# Side-chain replacements in a minibinder against a Rokubacteria cupin

The target was a cupin type-2 domain-containing protein from unclassified Candidatus Rokubacteria.

Target sequence: MADKRVFLEAEVPFTPMAWGQTKVLVGTTPGGGADRLYVAITEYLPRMGHAMHSHAEDDEIMVIVSGKGYTLSDGVRQDLGPGTVVHIPAGCAHENVPVGDTPLRAIIIKAKLGTLGPEPPQGGSR

Starting binder sequence: SVDYNFSPEDMALLNELSDYRLDYMEYGDKAAFERAKEIVRQLTPKQRKTYKKILADLEKMMNQ

Predicted complex (target, then binder):
Amino acid sequence: MADKRVFLEAEVPFTPMAWGQTKVLVGTTPGGGADRLYVAITEYLPRMGHAMHSHAEDDEIMVIVSGKGYTLSDGVRQDLGPGTVVHIPAGCAHENVPVGDTPLRAIIIKAKLGTLGPEPPQGGSR
Amino acid sequence: SVDYNFSPEDMALLNELSDYRLDYMEYGDKAAFERAKEIVRQLTPKQRKTYKKILADLEKMMNQ
Repeated sequence: MADKRVFLEAEVPFTPMAWGQTKVLVGTTPGGGADRLYVAITEYLPRMGHAMHSHAEDDEIMVIVSGKGYTLSDGVRQDLGPGTVVHIPAGCAHENVPVGDTPLRAIIIKAKLGTLGPEPPQGGSR
Repeated sequence: SVDYNFSPEDMALLNELSDYRLDYMEYGDKAAFERAKEIVRQLTPKQRKTYKKILADLEKMMNQ
């Protein structure tokens, strides 16, 4: 697995969480992985707990693959279904709630901000 | 409107544990991993039984 850049997501096992399960497809690992990208498949499972989450440093994109649900953010409910794209800005608290008896399944994408260099280059403009 | 059998106290603790585990998975944050282990060390026997599947996964991560 550490040597592969092409693989089936179905071969990656889920890690259980309080609200469902998630699995890292691309991410940071010691000595490997992607330093600037995080990609996971996450399932919010029916009849499990859920909590408000925020991520102080990085924006998150959710692309809903299957299932139905809604997100709650700043008291606003927005419905989720297959093909829905959600941008969750850094620091924005949100909660994702599945509806019905099937998992709310999403692809999670984060661009992980690296450490900036000492200073930006002078004179170069684009 | 949670149907799962976790109490509010259990959910708060499990969510904190999940956040540290995610920080480790997403960023390789070893300090977050150590905090997750600290939470596990403080669990009561009842909590350990209740959270067994999650704890087994954490132990698997620790042995890699």

Everything I say here about structures and binding comes from computed predictions, with nothing measured.

## The N-terminal loop and helix 1

The first variant carried V2Q, and its predicted interface was plausibly as stable as that of the starting design, the initial reference. V2, in the binder's N-terminal loop, only grazed target M48, and glutamine found no lasting partner. Elsewhere, binder L58 picked up target M48 while binder M11 let go of target A18. The valine apparently contributed little, and the reference stayed as it was.

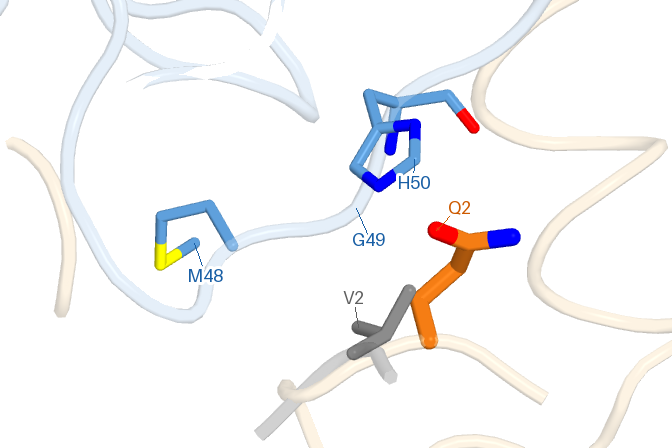
V2Q near target M48, G49 and H50, with the old side chain in gray, the new one in orange and target residues in blue. The close-ups each come from a single predicted structure, whose polar contacts are dashed; only those that persist from model to model count as bonds in the text.

The E26Q variant was expected to bind about as well as the reference. On binder helix 1, E26 lay against target Y38 and K110, formed a salt bridge with K110 and made a backbone hydrogen bond to target K112. Glutamine, similar in shape but neutral, kept everything except the salt bridge, which suggests that fit mattered more here than charge. E26 was retained.

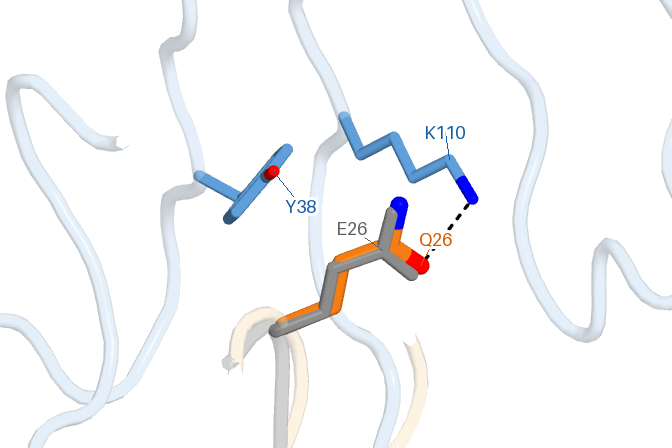
E26Q beside target Y38 and K110.

Introducing V2A left the predicted affinity essentially unchanged. As with glutamine, the faint contact with target M48 disappeared, as did the one between binder M11 and target A18. Two quite different side chains had now stood in for this loop valine without consequence, and neither was carried forward.

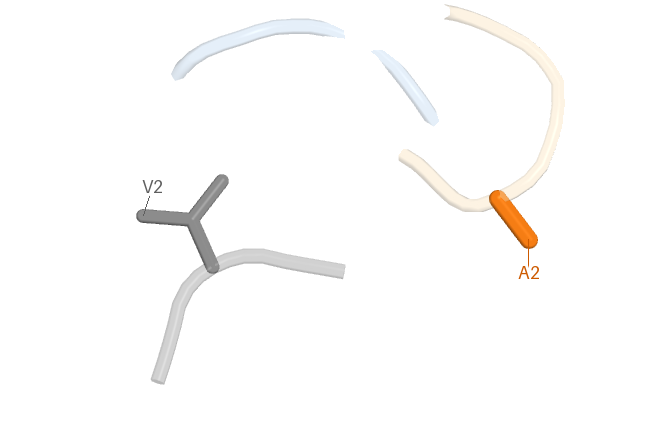
V2A, with the old binder laid onto the new pose and no target residue near enough to draw.

My read on M25A was a probable loss in predicted affinity. M25 reached from helix 1 to target T15 and V24, whereas the alanine variant could not be placed on the target with confidence. A lone methyl group presumably fell short of a patch that methionine's long, flexible, nonpolar chain could cover. The reference kept M25.

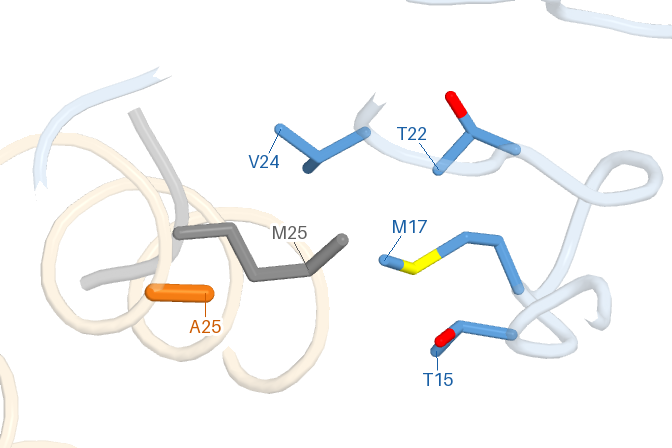
M25A laid onto the earlier design's pose, with target T15, M17, T22 and V24.

With N15D in the binder, binding was predicted to stay about the same. N15, on helix 1, rested against target A51, while aspartate only brushed target H50, A51 and H53. Binder S1 also gained a hydrogen bond to target R47. Trading one small polar side chain for another seemed to offer little, and the replacement was not kept.

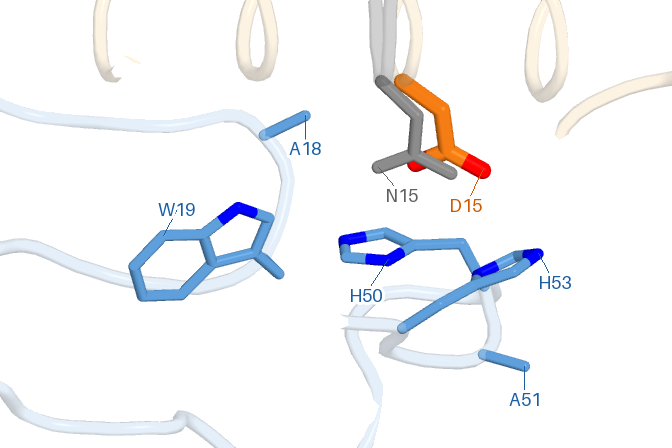
N15D among target A18, W19, H50, A51 and H53.

After N15L, the modelled interface was plausibly more stable, and this variant became the reference. Where asparagine had met only target A51, leucine also lay against target A18 and H50. Binder M11 lost target A18, and binder E26 lost its backbone hydrogen bond to target K112. My inference is that this patch suited a nonpolar side chain, which can be buried without the cost of stripping water from an amide or carboxylate.

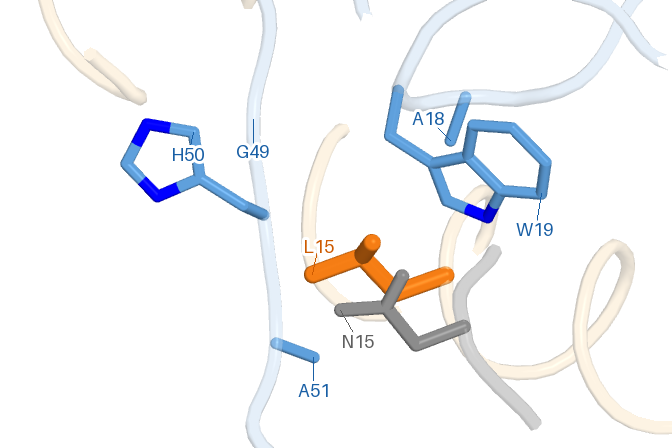
N15L among target A18, W19, G49, H50 and A51.

## Helix 3, the N-terminus and the target loop around P16

The Y51W variant was expected to bind less tightly than the new reference. Y51, on binder helix 3, had no persistent target contact, yet with tryptophan no reliable binding arrangement emerged. The contacts don't explain this, although the larger ring may have disturbed the binder's own packing. Tyrosine stayed.

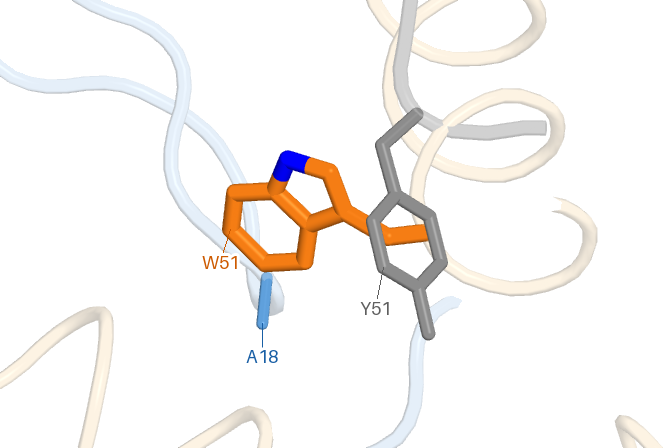
Y51W with target A18.

Introducing N5S made no real difference to the computed affinity. Neither asparagine nor serine engaged the target steadily from this position in the binder's N-terminal loop, so an exchange of small polar residues probably had little to disrupt. The reference was unchanged.

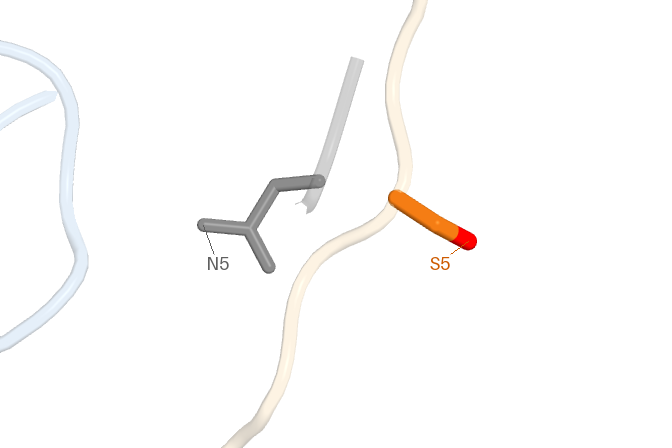
N5S, with the old binder overlaid on the new pose and no target residue within drawing range.

I read S1Q as probably no real change in predicted affinity. In the reference, binder S1 sat against target H50. Glutamine held no steady contact, while binder E26 recovered its backbone hydrogen bond to target K112. Chain ends are often mobile, which may be why the serine's contact was dispensable. S1Q was not adopted.

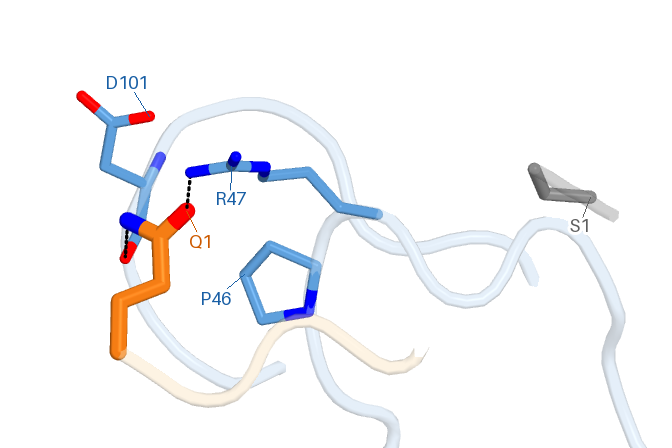
S1Q, with the old binder laid onto the new pose, near target P46, R47 and D101.

With K53W in the binder, binding was predicted to weaken sharply. K53, on helix 3, had leaned on target P16, and the tryptophan variant had no trustworthy placement. Aromatic rings often stack well on proline, but here a rigid indole may have been too bulky for a space that flexible lysine could fit. The variant was dropped.

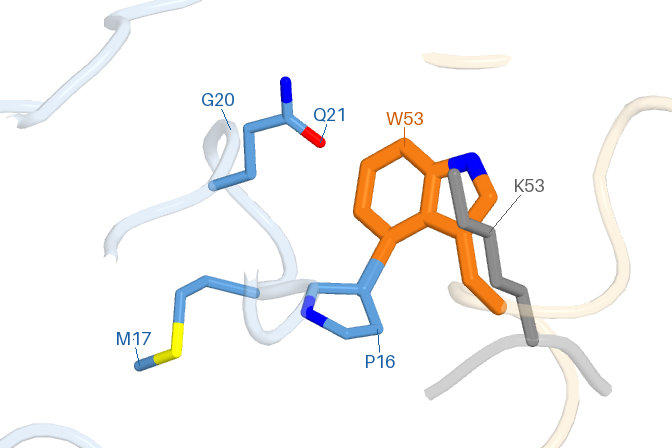
K53W beside target P16, M17, G20 and Q21.

After R21M, the predicted interface was plausibly far more stable, and the reference now carried both N15L and R21M. On helix 1, R21 had hydrogen-bonded to the backbone of target P16 and lain against target M17. Methionine gave up the hydrogen bond but kept the M17 contact. The binder also shifted on the target, so that its L22 reached target W19 and its L15 left target H50.

I suspect that an uncharged side chain suited this greasy target loop better and let the helix settle into a more favorable position. A hydrogen bond does not always repay the cost of partly burying a charge.

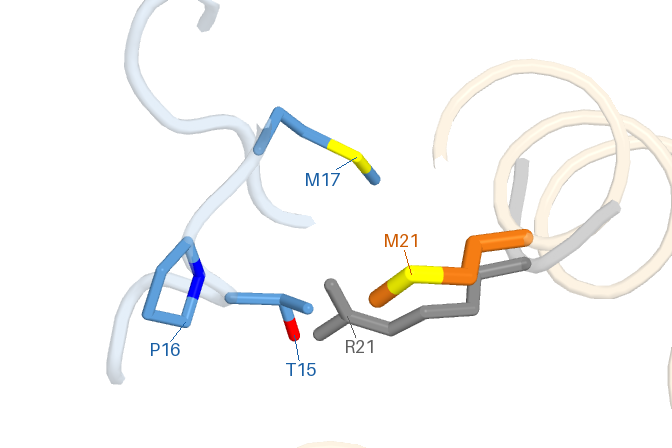
R21M beside target T15, P16 and M17.

## Helix 3, the C-terminus and the patch at target A18

The R48Y variant was expected to bind much less tightly than the reference, and was set aside. Binder R48, on helix 3, had no steady partner on the target, so no lost contact explains why the tyrosine variant could not be confidently positioned. An effect on the binder's fold or overall charge is possible, but that is a guess.

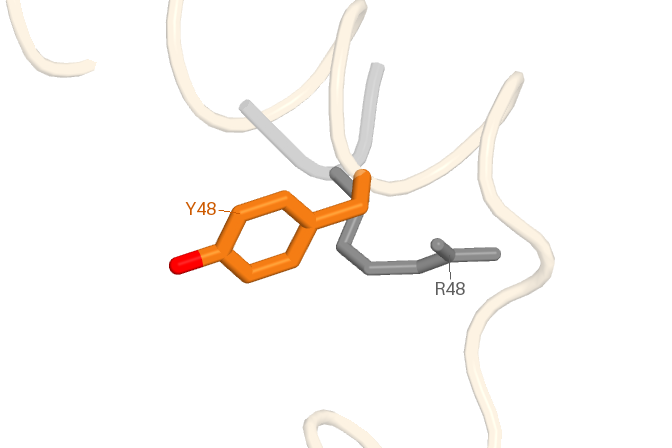
R48Y laid onto the earlier design's pose, with no target residue close enough to show.

Introducing K53G left the modelled affinity about where it was. In this reference, binder K53 no longer held target P16, and glycine made no lasting contact either. Binder L22 lost target W19 at no evident cost, so that contact alone is unlikely to explain the benefit of R21M. Taken with K53W, this hints that position 53 tolerated losing its side chain better than gaining bulk, though the two variants came from different references. Lysine was retained.

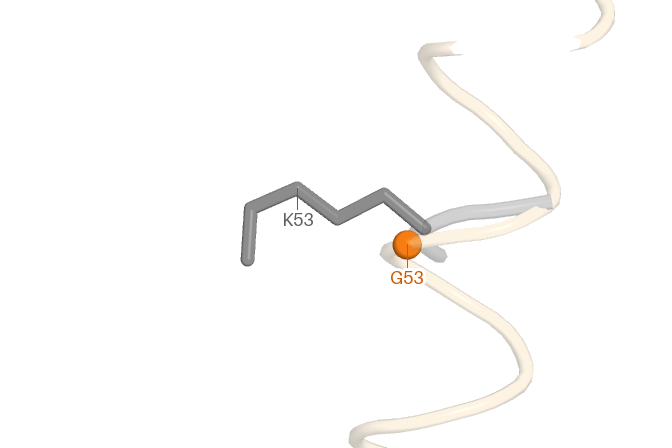
K53G, with no target residue near enough to draw.

My read on Q64L was probably a large loss in predicted affinity. The binder's last residue, Q64, had rested on target M1, and leucine found no stable partner. Binder L14, L15 and D57 gained contacts with target A18, A51 and P16, respectively, so added contacts were no guarantee of a better design. A polar residue may suit this terminus, but the contacts hardly account for the size of the loss. Q64 stayed.

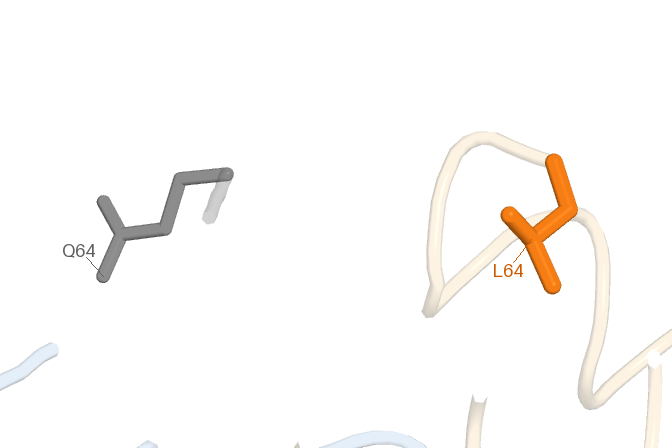
Q64L, with the old binder laid onto the new pose and no target residue in drawing range.

With M62E in the binder, binding was predicted to become much weaker. M62, late in helix 3, only skimmed target T28. Glutamate lost that touch, and binder Y27 stopped packing against target D58. These changes seem small for such an effect, so perhaps methionine also supported the binder's own helix packing in a way that a charged residue could not. The reference kept M62.

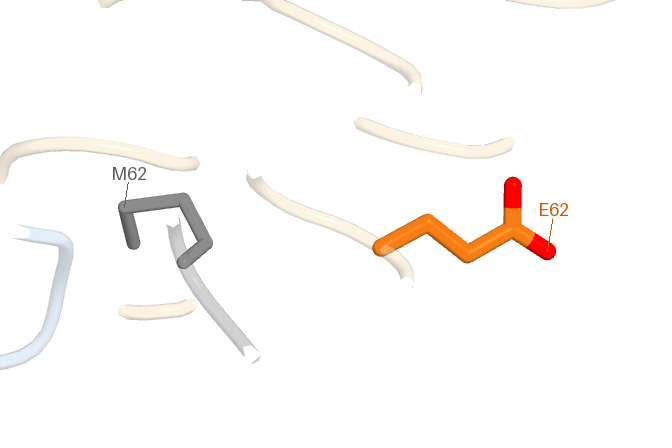
M62E, with the old binder overlaid on the new pose and no target residue close enough to draw.

After L15D, the modelled interface was plausibly far less stable, and leucine stayed. Binder L15 had covered target A18 from helix 1, whereas aspartate lay against target H50 and hydrogen-bonded to it. Binder M11 also lost target G49, and binder L22 lost target W19. Aspartate had earlier matched asparagine while leucine had beaten it, so all the results at this position fit a preference for nonpolar packing, which the new hydrogen bond apparently could not replace.

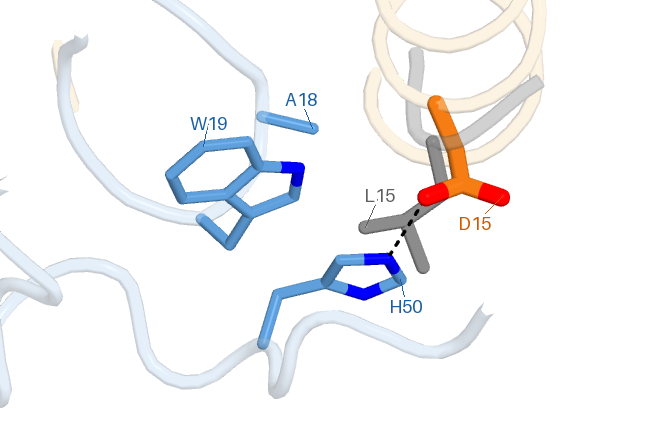
L15D beside target A18, W19 and H50.

## The interface as a whole

The best design carried N15L and R21M. It was predicted to bind far better than the starting design, with a confidently modelled interface.

Final binder sequence: SVDYNFSPEDMALLLELSDYMLDYMEYGDKAAFERAKEIVRQLTPKQRKTYKKILADLEKMMNQ

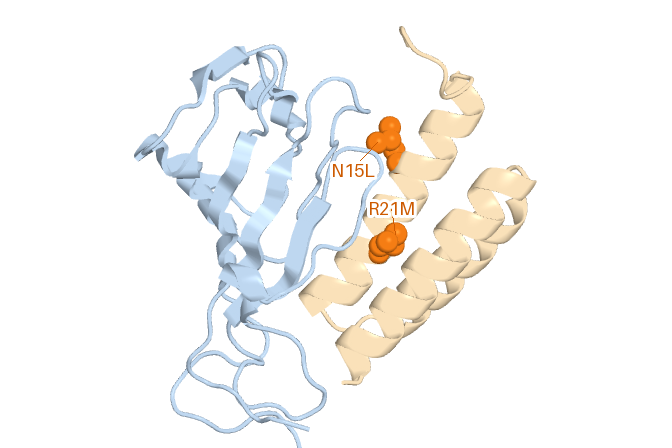
The final complex, with the target in pale blue, the binder in pale orange and the side chains changed by N15L and R21M as orange spheres.

The predictions favored a largely nonpolar face on binder helix 1, with L15 on target A18, M21 on target M17, L22 on target M17 and W19, and M25 on target T15, T22 and V24. The strongest evidence was for leucine over small polar residues at 15, methionine over arginine at 21, and methionine over alanine at 25. Binder M11 on target G49, S18 hydrogen-bonding to the backbone of target A18, and I54 on target P16 extended this surface, but like L22 they were never varied.

The end of helix 1 met more polar chemistry. Binder Y27, also never varied, hydrogen-bonded to target D58 and K110. Binder E26 paired with target K110 but also sat near the like charge of target E60, which may be why glutamine served about as well in the starting design.

For this target, the predictions favored keeping sizeable hydrophobic side chains at binder positions 15, 21 and 25, even at the price of a hydrogen bond, and a glutamate or glutamine at 26. The N-terminal replacements made little difference. What they argued against was new aromatic bulk at binder positions 48, 51 and 53, glutamate at 62 and leucine at 64, even where the original residue had little or no contact with the target.